# Mutating a nanobody against a Cro/CI family regulator

The target is a Cro/CI family transcriptional regulator from Agarivorans sp. B2Z047, or possibly one domain of it: MGGRIVTIKENPLLALKQAVELLGGQHGAARALETRQGSVWHWINTQKRVPANLAIKLEKATDGKVTRHQLRPDLYPSEEVS

The starting binder is a nanobody (VHH): QVQLVESGGGLVQAGGSLRLSCAASGFTSDNYFIHWYRQAPGKEREWVAAISNSSSVIHYADSVKGRFTISRDNAKNTVYLQMNSLKPEDTAVYYCNVVEDFSSGRLGKYWGQGTQVTVSA

Modelled complex:
Amino acid sequence: MGGRIVTIKENPLLALKQAVELLGGQHGAARALETRQGSVWHWINTQKRVPANLAIKLEKATDGKVTRHQLRPDLYPSEEVS
Amino acid sequence: QVQLVESGGGLVQAGGSLRLSCAASGFTSDNYFIHWYRQAPGKEREWVAAISNSSSVIHYADSVKGRFTISRDNAKNTVYLQMNSLKPEDTAVYYCNVVEDFSSGRLGKYWGQGTQVTVSA
Repeated sequence: MGGRIVTIKENPLLALKQAVELLGGQHGAARALETRQGSVWHWINTQKRVPANLAIKLEKATDGKVTRHQLRPDLYPSEEVS
Repeated sequence: QVQLVESGGGLVQAGGSLRLSCAASGFTSDNYFIHWYRQAPGKEREWVAAISNSSSVIHYADSVKGRFTISRDNAKNTVYLQMNSLKPEDTAVYYCNVVEDFSSGRLGKYWGQGTQVTVSA
């Protein structure tokens, strides 16, 4: 950790919230991910990010509009576009 | 401004079919989903189905899977909900909903006025 945390991750929570809203809210996201609405609530309110094992599934559920790199930059760092 | 015009509701006997239409226009981005919701009297609004703007991603509620089909005619900017094998519990006002422009931090959520579907026993 380099001593600064400001904007280090632009925002796994925001990415999660954006994905959830595209899918019709917490119930829509739960359906798309084959889980319970309460689990989605927990990710947003407690974990502040999507579980690692669901990042790719959520990306696919949004038709790529929110990517694994936005959802879990800790696991899927963005590579510079060359 | 996104604009939504719904049509196709009506009265049908159980086992019958209806096709709902949602004419949607005015999108400002390529980042949107189109949804159908429904609301029965005395109940909360319930999500039914969704389709991405590319039509490549489609989601259904379990209660309608296998009976309802969502589709989109990109040339007409119209989303359809084909409802087959209708049951009395499908009776509701059906709403078209669009969620747009998510990546800019400004969210557009747009609702139609709804179309009544009544399924008699």

The site includes the target's helical residues Glu21, Leu22, Leu23, Arg31, Ala32, Ala61 and Thr62, along with loop residues Gly24, Asp63 and Lys65. The nanobody meets this mix of nonpolar and charged surface with its three binding loops (CDR1, CDR2 and CDR3) and part of its framework. Numbering is sequential along each chain and follows no antibody scheme.

All structures and outcomes here are computed predictions, and none comes from an assay. Each variant is made from the running best, initially the starting design, and compared with it.

## Y32Q and F33L

In CDR1, Tyr32 grazes target Leu22 and Lys65, while Phe33 rests against target Leu22, Leu23, Thr62 and Lys65. What happens when they become glutamine and leucine?

Result: The variant underperforms by a wide margin in silico and is dropped. No reliable pose emerges. Lost aromatic packing may be responsible, though this pair cannot show which mutation matters.

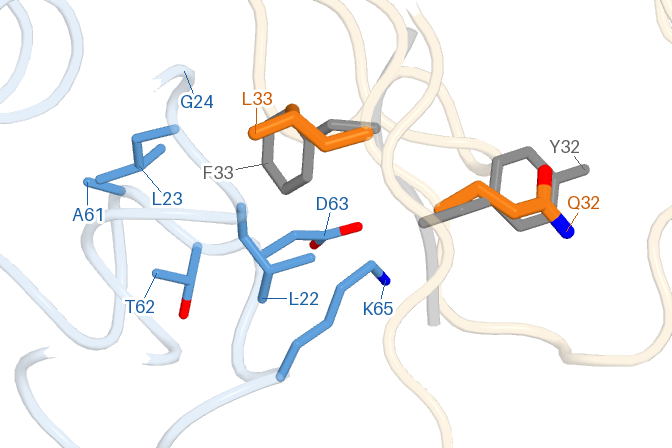
Y32Q and F33L laid onto the earlier design's pose near target Leu22, Leu23, Thr62 and Lys65, with old side chains gray, new ones orange and target residues blue. Each close-up shows one of several predicted models, with close polar atoms joined by dashes; the description keeps to bonds found in a majority of the models.

## S103D and G105N

CDR3's Ser103 has no lasting contact with the target, and Gly105 only brushes target Gln18. How do aspartate and asparagine fare in their places?

Result: In silico, the pair greatly underperforms and is set aside. The complex cannot be modelled with confidence. A changed loop shape or the added negative charge could be the cause.

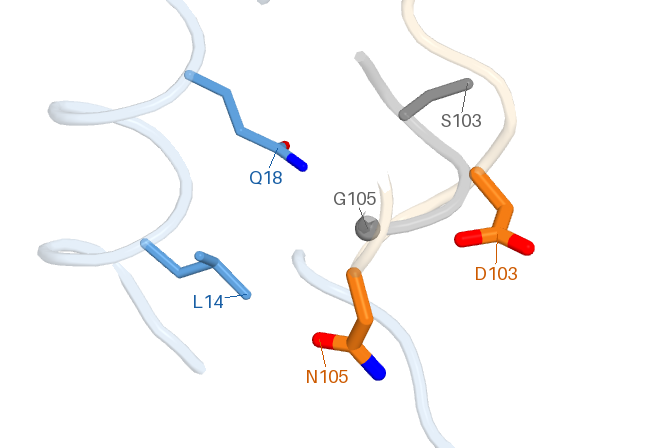
S103D and G105N with target Leu14 and Gln18.

## S103E and K109R

Ser103, free of steady contacts, now becomes glutamate. Lys109, also in CDR3, lies against target Glu21 in a salt bridge and becomes arginine. What follows?

Result: This variant underperforms in silico, so the starting design stays. Arg109 keeps the salt bridge but loses the packing, Glu103 finds no steady partner, and binder Phe33 gains contact with target Asp63. Either the lost packing or the new acid might account for the decline.

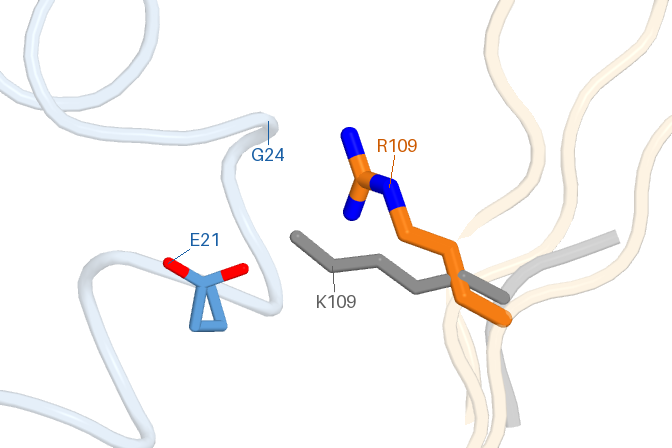
K109R with target Glu21 and Gly24.

## F33L

The ring of Phe33 in CDR1 sits against target Leu22, Leu23, Thr62 and Lys65. What does leucine do here as the only mutation?

Result: It underperforms severely in silico, yields no dependable pose and is discarded. Leucine is also hydrophobic, so the patch probably needs the size and flat shape of the ring. F33L would be enough to explain the earlier result with Y32Q.

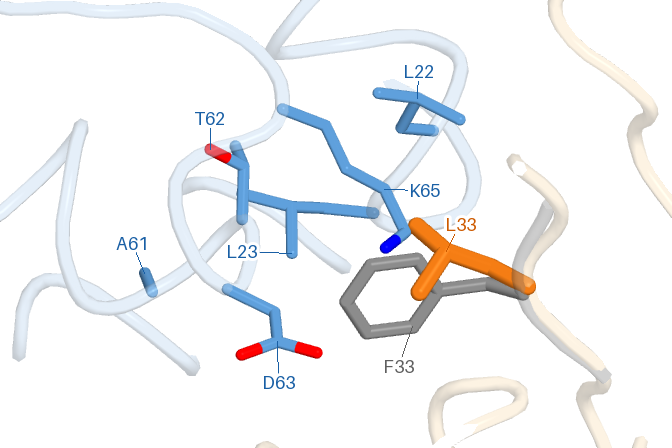
F33L laid onto the earlier design's pose, with target Leu22, Leu23, Thr62 and Lys65.

## S56R

Ser56 in CDR2 makes only glancing contact with target Asp63. How does a long, positively charged arginine compare?

Result: S56R outperforms the starting design in silico and becomes the running best. Arg56 lies against target Asp63 and forms a salt bridge with it, a plausible source of the gain with CDR2 as it now stands.

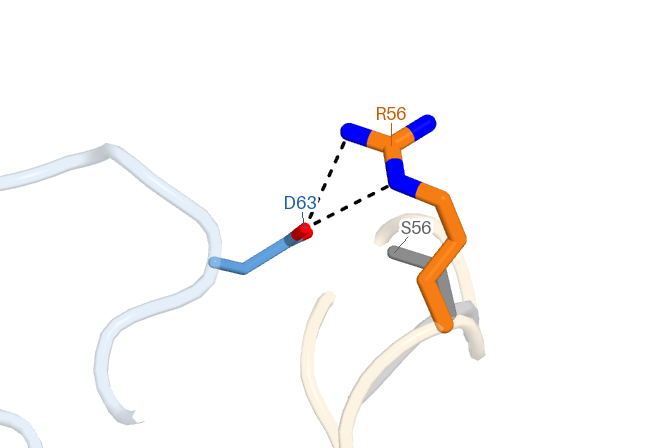
S56R with target Asp63.

## N53D and S54T

Within CDR2, Asn53 hydrogen-bonds to target Lys65, and Ser54 to target Asp63. What comes of changing them to aspartate and threonine?

Result: The pair outperforms by a large margin in silico, and both mutations are carried forward. Asp53 forms a salt bridge with target Lys65, despite sitting near the like charge of target Asp63. Thr54 preserves the hydrogen bond. The charge pairing may help, and branched threonine may steady the loop, but their shares cannot be separated.

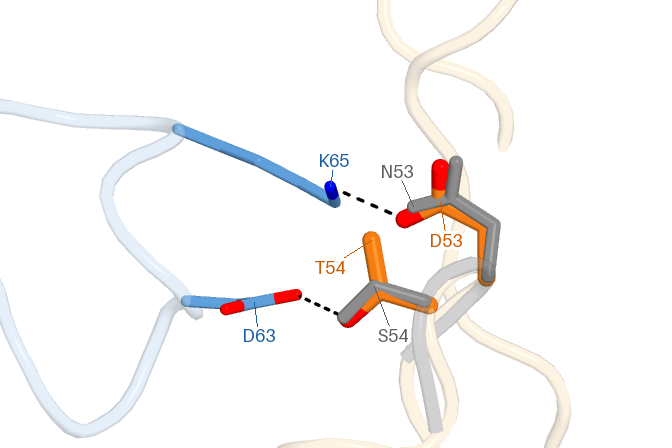
N53D and S54T with target Asp63 and Lys65.

## N31V and T54N

In the running best, CDR1's Asn31 leans on target Lys65 and CDR2's Thr54 hydrogen-bonds to target Asp63. What if they become valine and asparagine?

Result: The variant heavily underperforms in silico and is not kept. Its pose is too uncertain to read. Asparagine may fail to reproduce the hydroxyl's bond, or valine may be a poor neighbor for the target's lysine.

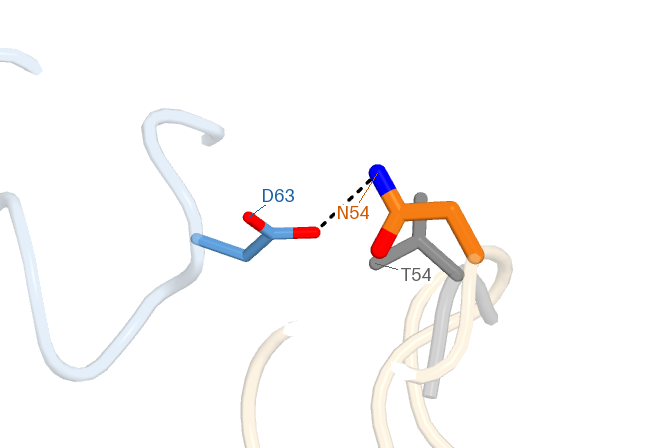
T54N with target Asp63.

## G105F

Gly105 in CDR3 now hydrogen-bonds through its backbone to target Gln18. What is the effect of giving it a phenylalanine side chain?

Result: The variant is about level with the running best in silico, and glycine stays. Phe105 retains the backbone bond and rests on target Leu14, Ala15 and Gln18. Binder Trp47 gains contact with target His27 and binder Asp101 bonds to target Gln18, while binder Arg56 loses its packing on target Asp63. Covering this edge of the site seems to bring little net benefit.

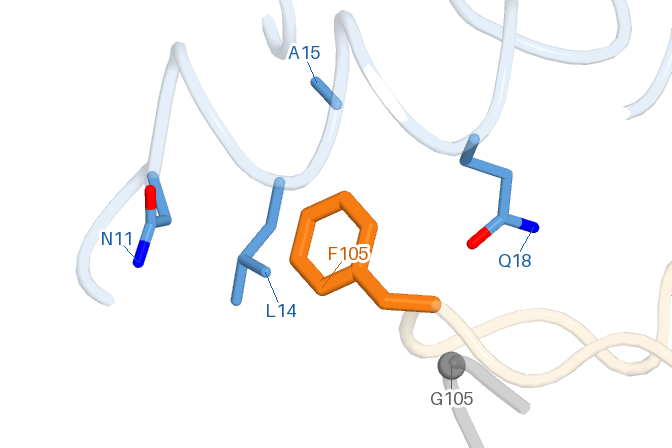
G105F with target Asn11, Leu14, Ala15 and Gln18.

## Y32L and D101N

Tyr32 in CDR1 skims target Lys65, and Asp101 in CDR3 sits against target Leu22. How does the design respond to leucine and asparagine, respectively?

Result: It underperforms sharply in silico, and neither mutation is retained. Leu32 still skims the lysine, Asn101 only brushes target Gln18, Leu22 and Lys65, and binder Val57 loses contact with target Ala61. Looser packing may explain the drop, with either mutation a possible cause.

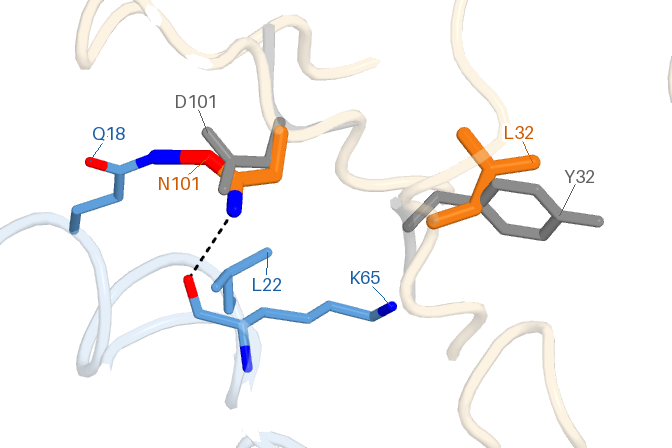
Y32L and D101N with target Gln18, Leu22 and Lys65.

## V57F

Val57 in CDR2 nestles against target Ala61 and Asp63. What happens with the larger phenylalanine?

Result: V57F falls far short, underperforming in silico with no credible pose, so valine remains. The space beside these target residues may be too tight to take a ring without disturbing its neighbors.

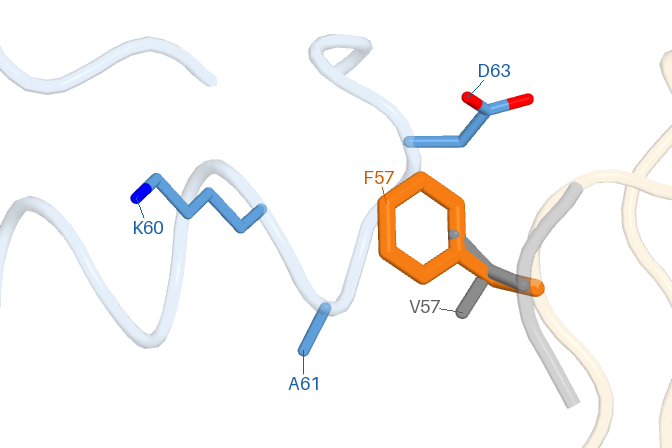
V57F with target Lys60, Ala61 and Asp63.

## H35Y

CDR1's His35 hydrogen-bonds to the backbone of target Leu22 and touches target Leu23. How does tyrosine, another polar ring, do here?

Result: The mutation underperforms drastically in silico and is rejected. No trustworthy complex is predicted. A backbone partner has little freedom to adjust, so the longer tyrosine probably cannot make the bond that histidine does.

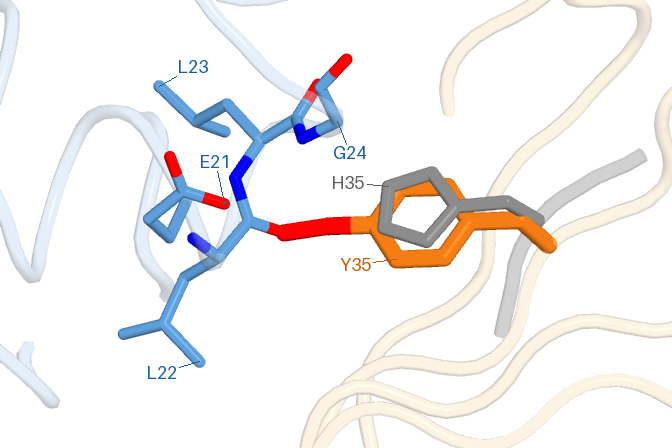
H35Y with target Glu21, Leu22, Leu23 and Gly24.

## T28A

Thr28 in CDR1 has no persistent target contact. Does trimming it to alanine matter?

Result: Performance in silico is essentially unchanged, and the running best keeps threonine. Ala28 likewise has no steady partner, suggesting that this side chain contributes little to the interface.

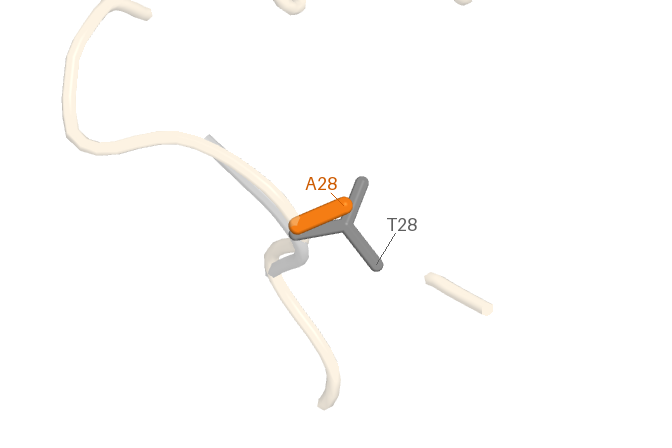
T28A, with no target residue close enough to be drawn.

## V57H

CDR2's Val57, in contact with target Ala61 and Asp63, this time becomes histidine. What does a ring capable of hydrogen bonding bring?

Result: The variant strongly underperforms in silico and is dropped. His57 touches target Lys60, Ala61 and Asp63, bonding to the Lys60 backbone and to Asp63. Binder Trp47 and Thr54 gain packing on target His27 and Asp63, respectively. However, binder His59 loses both its packing on target Ala61 and its bond to that backbone. Together with V57F, this suggests that bulk at position 57 disrupts more valuable contacts nearby.

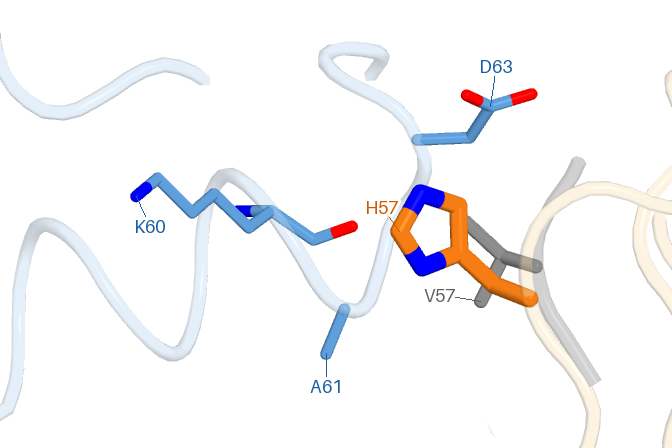
V57H with target Lys60, Ala61 and Asp63.

## D101Y

Asp101 in CDR3 places a charged side chain against nonpolar target Leu22. How does tyrosine compare?

Result: The two are roughly tied in silico, and the mutation is not adopted. Tyr101 spreads across target Ile8, Gln18, Leu22, Lys65 and Val66, while binder Arg56 loses its packing on target Asp63. That loss, or the cost of fitting a large ring, may offset the broader contact.

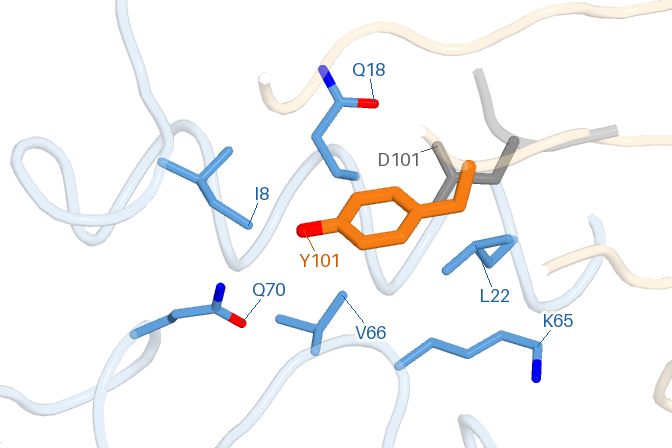
D101Y with target Ile8, Gln18, Leu22, Lys65 and Val66.

## D101L

What if the same CDR3 residue, Asp101, resting on target Leu22, becomes leucine instead?

Result: D101L outperforms in silico and joins the running best. Leu101 settles against target Gln18 and Leu22. A medium-sized hydrophobic side chain likely suits this surface, avoiding both the cost of stripping water from a charge and the bulk of tyrosine.

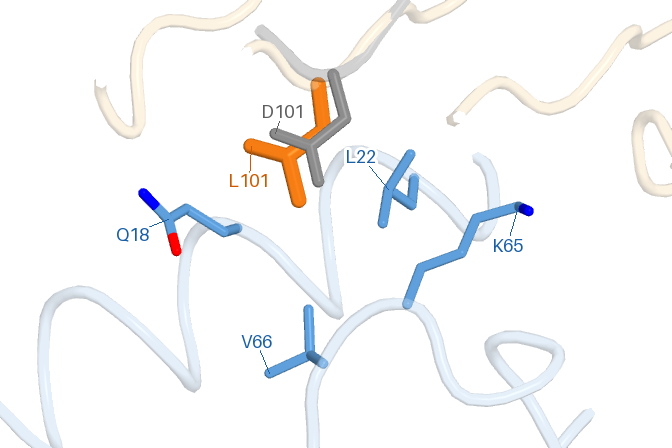
D101L with target Gln18, Leu22, Lys65 and Val66.

## R56S

Arg56 in CDR2 lies along target Asp63 and forms a salt bridge with it. What happens when it reverts to serine?

Result: The reversion makes little difference in silico, and Arg56 is retained. Ser56 now hydrogen-bonds to target Asp63, which it originally only grazed. The mutations adopted since S56R may have made arginine's contribution dispensable.

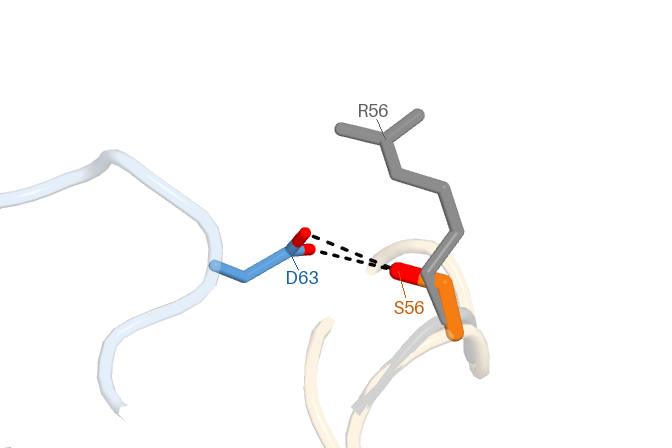
R56S with target Asp63.

## Y32L

Tyr32 in CDR1 has only a faint contact with target Lys65. How does leucine fare without an accompanying mutation?

Result: Y32L underperforms in silico, so tyrosine stays. Leu32 makes the same faint contact, leaving the result unexplained by the interface. The ring may help support the nanobody's own loops.

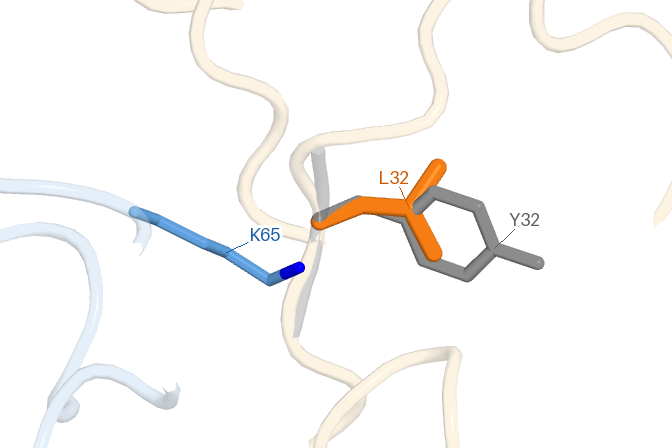
Y32L with target Lys65.

## T54V and L101M

Thr54 in CDR2 hydrogen-bonds to target Asp63, and Leu101 in CDR3 rests on target Gln18 and Leu22. What do valine and methionine do in their places?

Result: In silico, this variant underperforms by a long way and is discarded. Val54 scarcely reaches target Asp63, while Met101 lies on target Leu22, Lys65 and Val66. Valine resembles threonine in shape but lacks its hydroxyl, making the lost hydrogen bond a likely cause, although methionine may contribute.

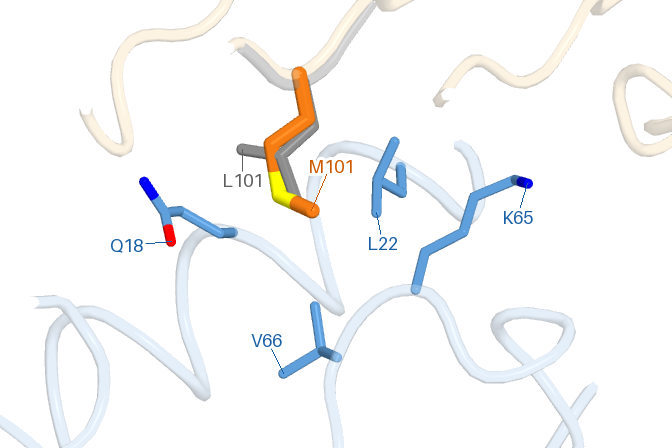
L101M with target Gln18, Leu22, Lys65 and Val66.

## The final design

The overall best carries N53D, S54T, S56R and D101L. It far outperforms the starting design in silico, and its interface is predicted with confidence.

Its sequence is: QVQLVESGGGLVQAGGSLRLSCAASGFTSDNYFIHWYRQAPGKEREWVAAISDTSRVIHYADSVKGRFTISRDNAKNTVYLQMNSLKPEDTAVYYCNVVELFSSGRLGKYWGQGTQVTVSA

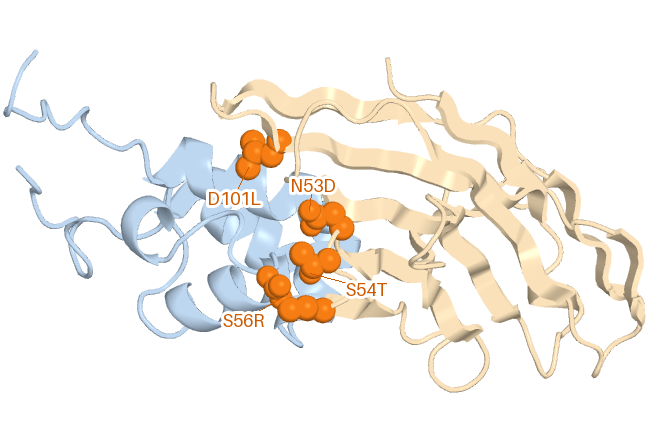
The whole final complex, with the target pale blue, the binder pale orange and side chains that differ from the start as orange spheres.

## What does this target want from a binder?

The predictions favor closely fitted packing around target Leu22 and Leu23. On the binder, that means an aromatic Phe33, His35 bonded to the target backbone, and a medium-sized hydrophobic residue such as leucine at 101.

At target Asp63 and Lys65, they favor polar partners in CDR2: Asp53 with Thr54, which improve the design as a pair. Both variants that remove the hydroxyl at 54 fare much worse, though each carries another mutation. Arginine at 56 helps initially, but serine does about as well in the final setting. A compact Val57 appears to let binder His59 stay against target Ala61.

The modelled interface also includes binder Tyr37 bonded to the backbone of target Gly24, and binder Trp47 and Asp62 against target Arg31, although no variant mutates these framework positions. Binder Lys109 supplies a positive partner for target Glu21.

The predictions argue against leucine at binder positions 32 or 33, tyrosine at 35 and rings at 57. Acids at 103 are suspect, but appear only in paired mutations. Extra contact alone is not rewarded: Phe105 and Tyr101 each cover more of the target with no clear gain in predicted binding.